A minibinder against a Roadblock/LAMTOR2 domain protein

A phenylalanine sits on a helix of our target, with a leucine and a methionine about a turn away on either side and charged residues around them. The target is a Roadblock/LAMTOR2 domain-containing protein from Methanomicrobiales, and its partner is a helical minibinder of 86 residues. Every structure and binding outcome we discuss is computed rather than measured.

The target reads: MVQVSESVVVMHDTGDDAVARAVPELDDVLKIKGVGTAFLIRNDGSVVTMAGDPEPDIGGLSASSLRLVFESGMIANRIRDGPLSQIFLEFENRVLMIQEVDQDGVIAVIARPDANIGRISYHMKKQGQRPVPAG

The starting binder reads: GIAEQRRLLAEARTFLNDDQNRLADMIEELFDNFAEVSAQPPSPETEARKRNIAKRVRRRADFLAGQNPAAADKARRIVEEIEALL

Modelled complex:
Amino acid sequence: MVQVSESVVVMHDTGDDAVARAVPELDDVLKIKGVGTAFLIRNDGSVVTMAGDPEPDIGGLSASSLRLVFESGMIANRIRDGPLSQIFLEFENRVLMIQEVDQDGVIAVIARPDANIGRISYHMKKQGQRPVPAG
Amino acid sequence: GIAEQRRLLAEARTFLNDDQNRLADMIEELFDNFAEVSAQPPSPETEARKRNIAKRVRRRADFLAGQNPAAADKARRIVEEIEALL
């Protein structure tokens, strides 16, 4: 049993509206089979929110993920094929998927290697854009 | 148009370690890209590219500001000055 109001209050104590607007959609990505953890990272390296299975060194992982996005973005400049879309890191026992959100952060997803990467990728792209209008 | 932003970055570099200077190098390249796009005829496409480049500067500058308090004021000013050109 989880008291949602107390956790949500702690997670939303700063004024970073763009990353805060992405928070509700973490739950949707977690519904995809094989996804274990999803988290939002502010540009300064801090974690806005995390949902799913806990990660022991979320701060270190978050800072490393941002540096990787920054470096990968410069590779995109060299290729001249448009902006960076997503980063996939495949490890023996996990996949880490990373994408910039439109307004000031990064969404990261940790999943099992047998997860449907295409489905996760599709949902992350939807979350990197503004949510559709209410209705 | 980005001369002030370059000057601010040069000043910030005096406080940065090697890893942080790598981010400053990225920001300098983004300044070059911004200048190149700004020299092209205005269009919806070139304006979108300028906004994208400014966002990428902001992301890196915000990270620098979070990692290095001595450089934070100049990093924030860099963001203010480039966004003023949009």

That phenylalanine is the target's F70. The binder approaches it with L23 and M26 from its second helix, and R60 and F63 from its third. We compare each mutant with the current lead, the best design so far, beginning with this one.

We start with N52R, in the binder's third helix, where the asparagine only grazes the target's P83. The prediction is parity in affinity. The arginine rests against the target's loop at G82 and P83, but binder R56 and R59 each give up a hydrogen bond, so gains and losses may cancel. We keep N52.

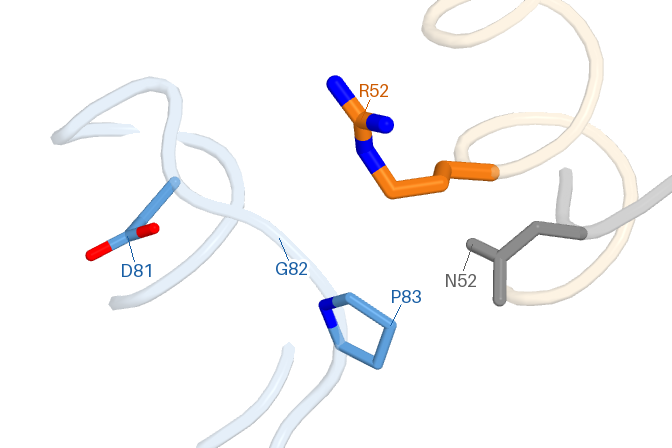
Binder mutation N52R beside target D81, G82 and P83, with the old side chain gray, the new one orange and the target's residues blue. Throughout, dashed lines are the polar contacts of just the one model drawn; the text goes by what most predictions agree on, which may be fewer bonds.

Now consider F63K. This third-helix phenylalanine lies against the target's D44, G45, L66, R67 and F70. Evaluated for binding, the mutation gets a strongly unfavorable prediction, and we drop it. The mutant has no reliable docked structure to inspect. Presumably a flexible, charged lysine cannot replace a ring nestled against leucine and phenylalanine.

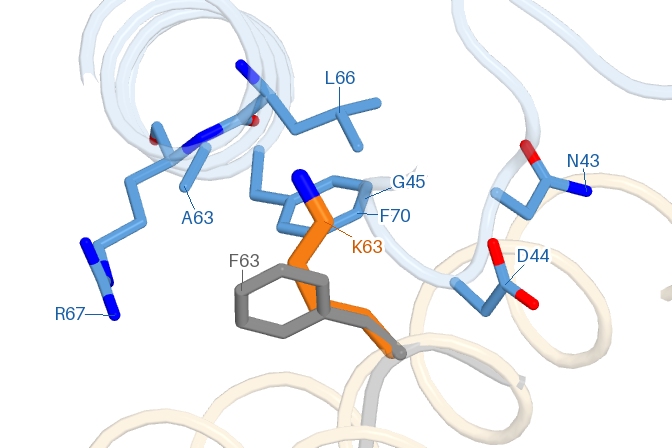
F63K laid onto the earlier pose, near target D44, G45, L66, R67 and F70.

On the second helix we try E29Q. The glutamate leans on the target's M74 and forms a salt bridge with its R78. Introducing glutamine decreases the predicted affinity, and again the binder cannot be placed with confidence. The two side chains are almost the same shape, which points to the lost negative charge. E29 stays.

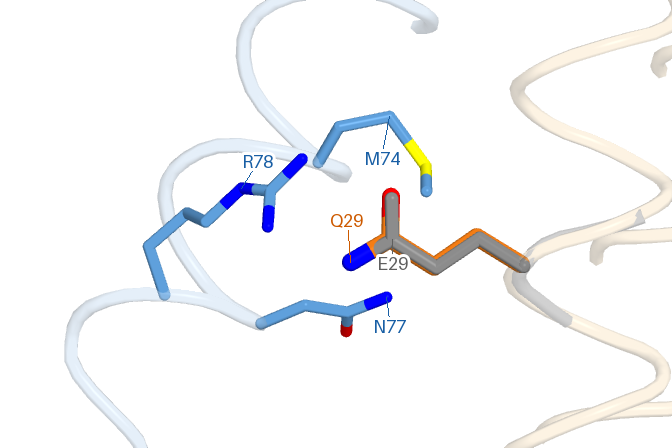
E29Q laid onto the earlier pose, near target M74, N77 and R78.

R56L changes a third-helix arginine that hydrogen bonds to the target's N77 and the backbone of its G73. Predicted binding strength seems far higher than for the current lead, and this mutant takes over. Leucine lies against those same residues, while binder R49 takes up hydrogen bonding to N77. Glycine leaves a shallow spot on the target helix that leucine can cover, and removing a charge so near binder R59 and R60 may also help.

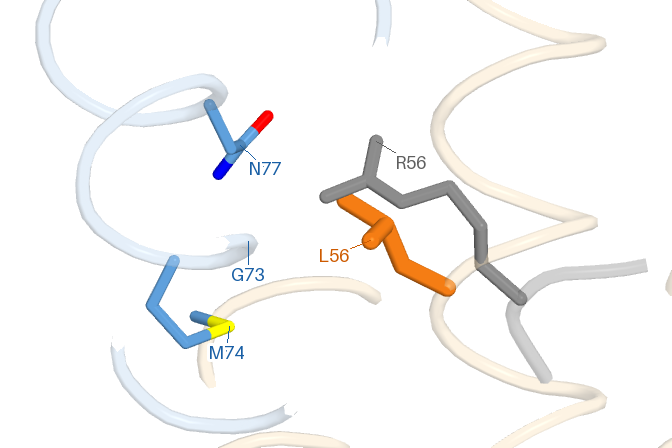
R56L with target G73, M74 and N77.

Further along that helix is D62Q, where the aspartate touches and hydrogen bonds to the target's N43. With glutamine, the computed affinity stays about where it was. The N43 contacts persist, and binder R58 gains a salt bridge to the target's D104. Either side chain can apparently partner an asparagine, and the current lead is unchanged.

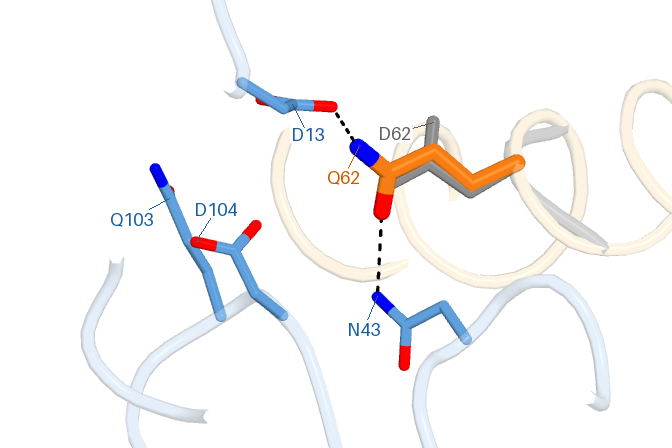
D62Q near target N43, Q103 and D104, with the old binder laid onto the new pose.

M26Y takes us back to the second helix, where the methionine spans the target's F70, E71 and M74. Introducing tyrosine lowers the predicted affinity. It hydrogen bonds to E71 and still meets M74, but lets go of F70, and binder F63 loses touch with the target's D44. The rigid ring may be too bulky for this space, so we keep methionine.

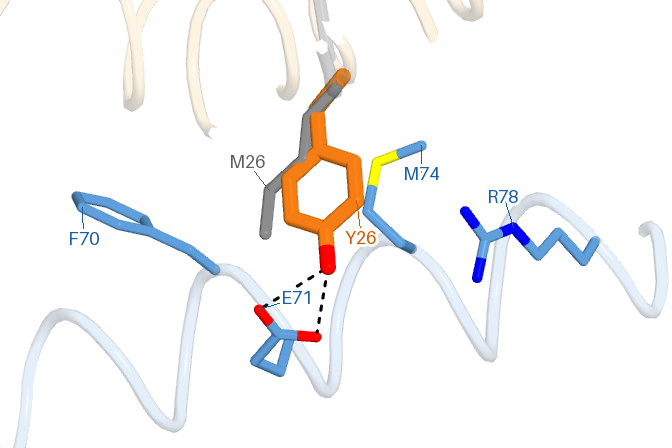
M26Y with target F70, E71, M74 and R78.

The next mutant combines L23I, D62Q and A65G. Binder L23 rests on the target's F70, D62 bonds to its N43, and A65, in the third helix, has no lasting contact. Together they give a predicted gain in affinity, and all three are carried forward. Isoleucine and glutamine keep the old partners, and G65 still makes no lasting contact. Binder R58 pairs with target D104, while F63 slips off target D44 and G45. That salt bridge also appears with D62Q alone, without benefit, so the contacts do not explain the gain.

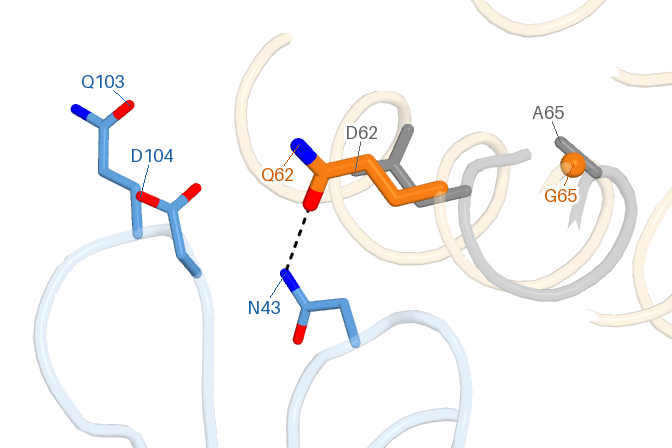
D62Q and A65G, with target N43, Q103 and D104.

Now take I23V, E29D and F63K together. Binder I23 touches the target's F70, E29 holds its M74 and R78, and F63 sits on its L66 and F70. The computed verdict on binding is very unfavorable, and none is kept. The binder shifts, the shorter valine and aspartate lose their steady contacts, and lysine merely brushes target N43 and D44. F63K could account for this, given its effect alone, but we cannot separate the three.

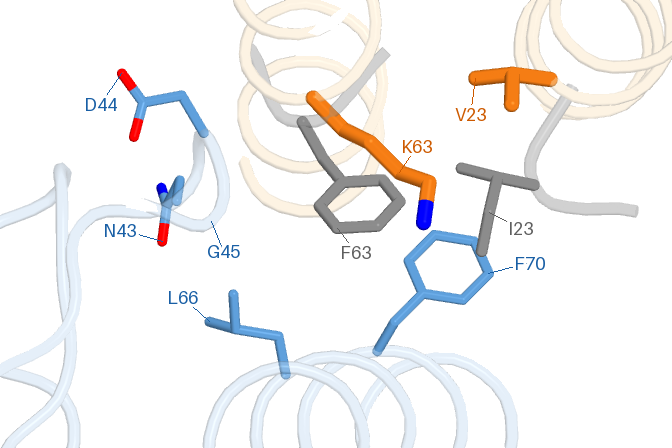
F63K and I23V, with target N43, D44, G45, L66 and F70.

M26G removes the side chain that covers the target's F70, E71 and M74. This leaves the predicted affinity essentially unchanged, and we stay with methionine. Glycine hardly reaches M74, but binder R59 moves onto target F70, and K55 engages target E100 and Q103. Those contacts may compensate, and position 26 seems to tolerate a gap better than a tyrosine.

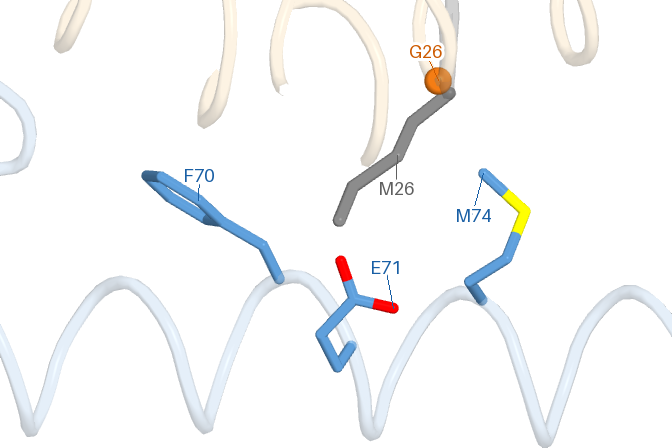
M26G with target F70, E71 and M74.

We return to N52R in the current lead, where the asparagine now sits against the target's P83. Modelled binding strength seems level, so N52 remains. Arginine only skims target D81, G82 and P83, and binder R49 and R59 each lose a hydrogen bond to the target's backbone. The extra length apparently finds no firm partner on this loop.

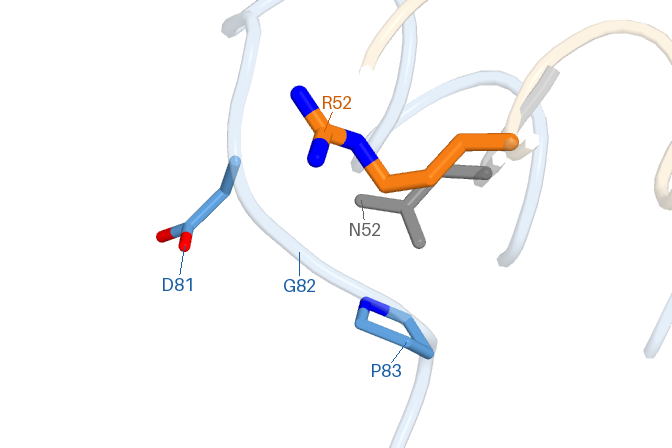
N52R with target D81, G82 and P83.

Next door is I53T, at an isoleucine that just reaches the target's N77. With threonine, the predicted affinity falls, and we keep I53. The hydroxyl group hydrogen bonds to N77, but binder M26 and E29 both come off the target's M74, even as L30 and L56 meet its F70. Perhaps isoleucine helps hold the binder's helices in place, and one new hydrogen bond cannot repay the disturbance.

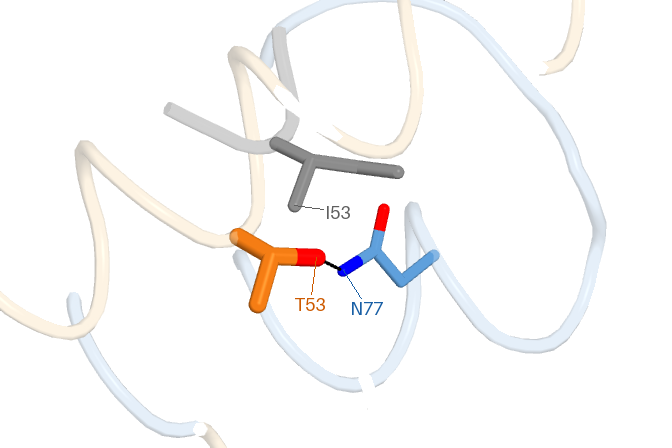
I53T with target N77.

E29Y and E36Q come together on the second helix. E29 contacts the target's M74 and R78, while E36 is only just within reach of its R80. Introducing the pair lowers the expected affinity, so both glutamates stay. Tyrosine touches M74 and hydrogen bonds to R78, and Q36 has no steady partner. Losing negative charge opposite target arginines is a plausible cause, in keeping with E29Q, though neither mutation is isolated here.

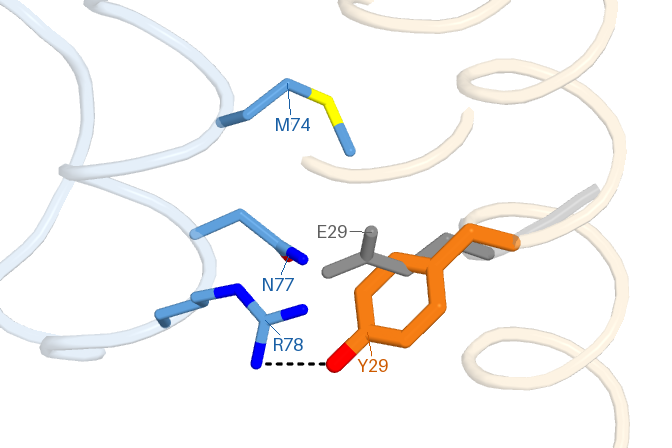
E29Y with target M74, N77 and R78.

Between those glutamates lies N33S, where the binder's asparagine hydrogen bonds to the target's N77. Here the prediction is a gain in affinity, and the mutant becomes the current lead. Serine keeps the hydrogen bond, while binder L56 loses its contact with N77. A smaller side chain may make the same bond with less crowding, although the contacts alone do not show why.

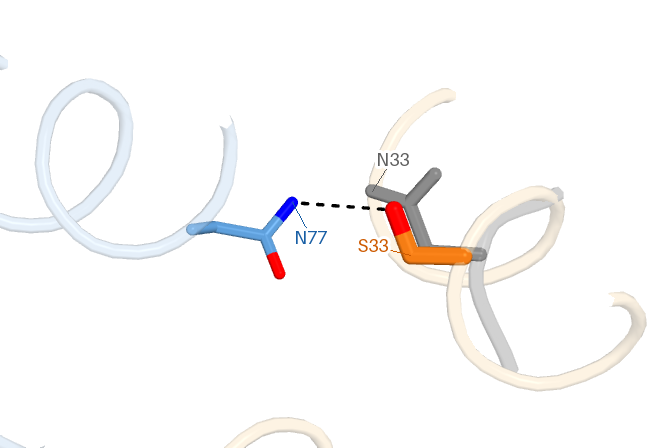
N33S with target N77.

With N52K we again replace the asparagine lying on the target's P83. The computed call on binding is unfavorable, and we discard it. Lysine leaves P83 and only brushes target G82, and binder R58 loses its salt bridge to target D104. Since arginine is tolerated here, positive charge alone is an unlikely explanation. Lysine may simply fit this loop less well.

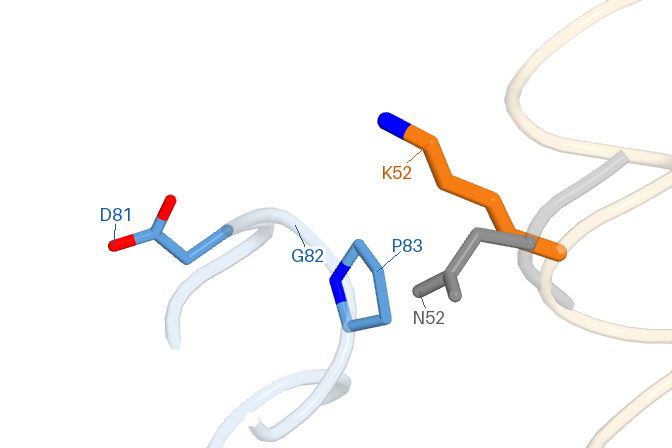
N52K with target D81, G82 and P83.

A turn earlier in the third helix comes R49Y. The arginine hydrogen bonds to the target's N77 and lies against its R80, despite their like charges. Introducing tyrosine leaves the modelled affinity much the same. The ring rests on R80 and hydrogen bonds to its backbone, so relief from repulsion may offset the lost bonds to N77. We retain R49.

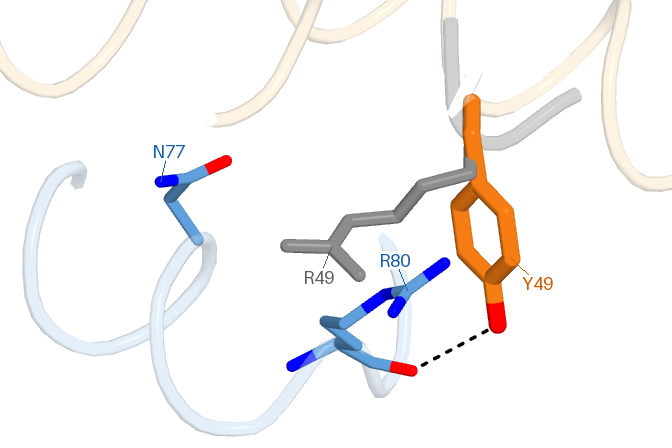
R49Y with target N77 and R80.

Now we pair L56R with R60G. Binder L56 covers the target's G73, while R60 lies on its F70 and hydrogen bonds to that residue's backbone. Predicted binding strength seems higher than for the current lead, and both mutations are carried forward. The restored R56 runs along target G73, A76 and N77, hydrogen bonding to the backbones of G73, D81 and G82. G60 scarcely meets F70, but binder L30 now does, and binder D19 pairs with target R67. Binder R49 lets go of N77.

Recall that leucine is favored at 56 when R60 is present. Removing that bulky, charged neighbor may let R56 settle differently, but neither mutation is tested alone in this setting.

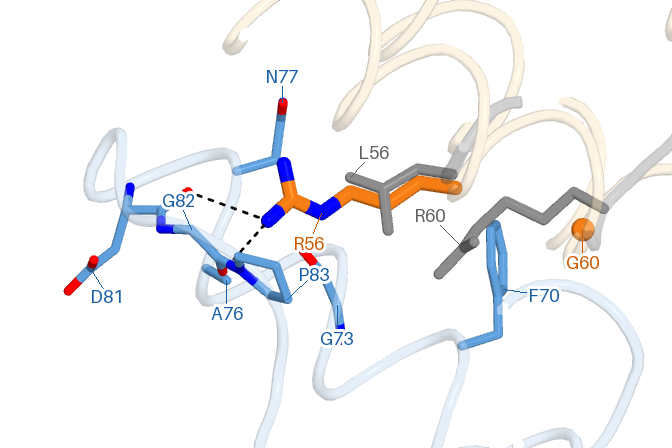
L56R and R60G, with target F70, G73, A76, N77, D81 and G82.

R59F replaces a well-connected third-helix arginine. It touches the target's V69, forms a salt bridge with E100, and hydrogen bonds to N43 and the backbones of D102 and G105. With phenylalanine, the predicted affinity holds about steady. The ring settles among target N43, L66, V69, F70, E100 and V106, so nonpolar contact seems to substitute for the polar network. The current lead stands.

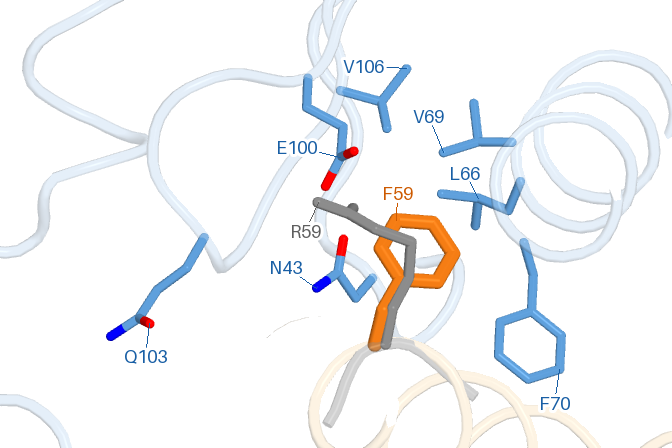
R59F with target N43, L66, V69, F70, E100 and V106.

R59Q changes that same arginine, with its ties to target N43, V69 and E100. Introducing glutamine roughly preserves the predicted affinity, and R59 stays. Glutamine touches target N43, V69 and F70 and hydrogen bonds to the backbone of L66. Binder K55 takes over the salt bridge to E100, while R56 loses some of its hold. This pocket apparently accepts quite different chemistries.

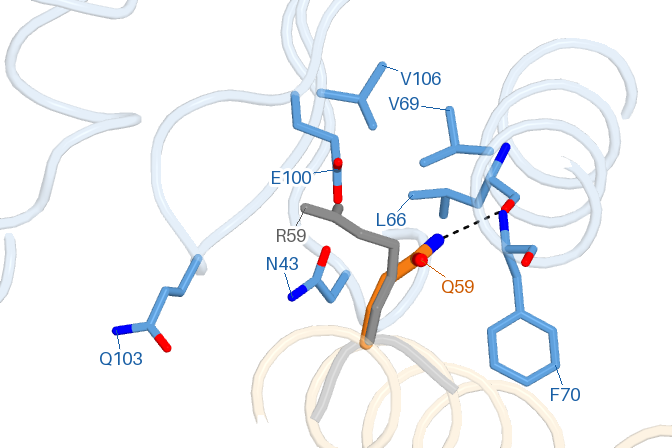
R59Q with target N43, L66, V69, F70 and E100.

The best design overall is therefore the L56R and R60G mutant. It differs from the start by L23I, N33S, R60G, D62Q and A65G, and is predicted to bind far better, with a confidently modelled interface.

Its sequence reads: GIAEQRRLLAEARTFLNDDQNRIADMIEELFDSFAEVSAQPPSPETEARKRNIAKRVRRGAQFLGGQNPAAADKARRIVEEIEALL

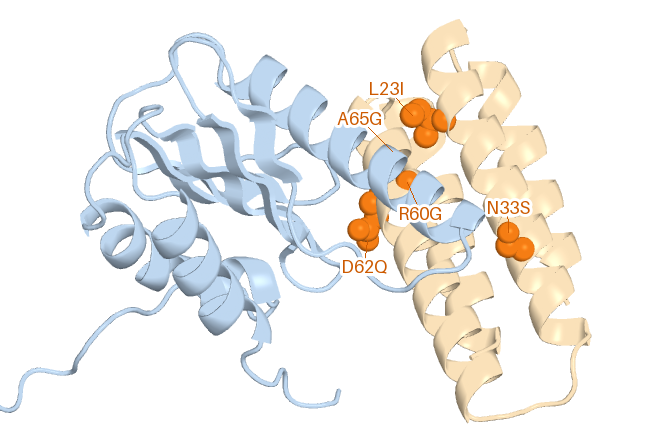
The whole final complex, with the target pale blue, the binder pale orange and the side chains that differ from the start as orange spheres.

So what does this target want? The predictions favor nonpolar cover along its helix at L66, F70 and M74, supplied by binder I23, M26, L30 and F63, although M26 can be spared. The clearest preferences are for phenylalanine over lysine at binder position 63, and for glutamate at 29, opposite the target's R78. Binder D19, E36 and R58 add salt bridges to target R67, R80 and D104, but their separate worth is untested.

Around the target's G73 and N77, the predictions favor a small hydrogen-bonding serine at binder position 33 and isoleucine at 53. Position 56 does well as leucine beside R60, and better as arginine beside G60. Positions 49, 59 and 62 are more forgiving, and accept both the charged and the neutral side chains tried.

The predictions advise against lysine at binder positions 63 and 52, tyrosine at 26, threonine at 53, and removing the charge at 29. They also caution us against judging a mutation by its new hydrogen bond, since Y26 and T53 each make one while nonpolar contacts are lost and predicted affinity drops.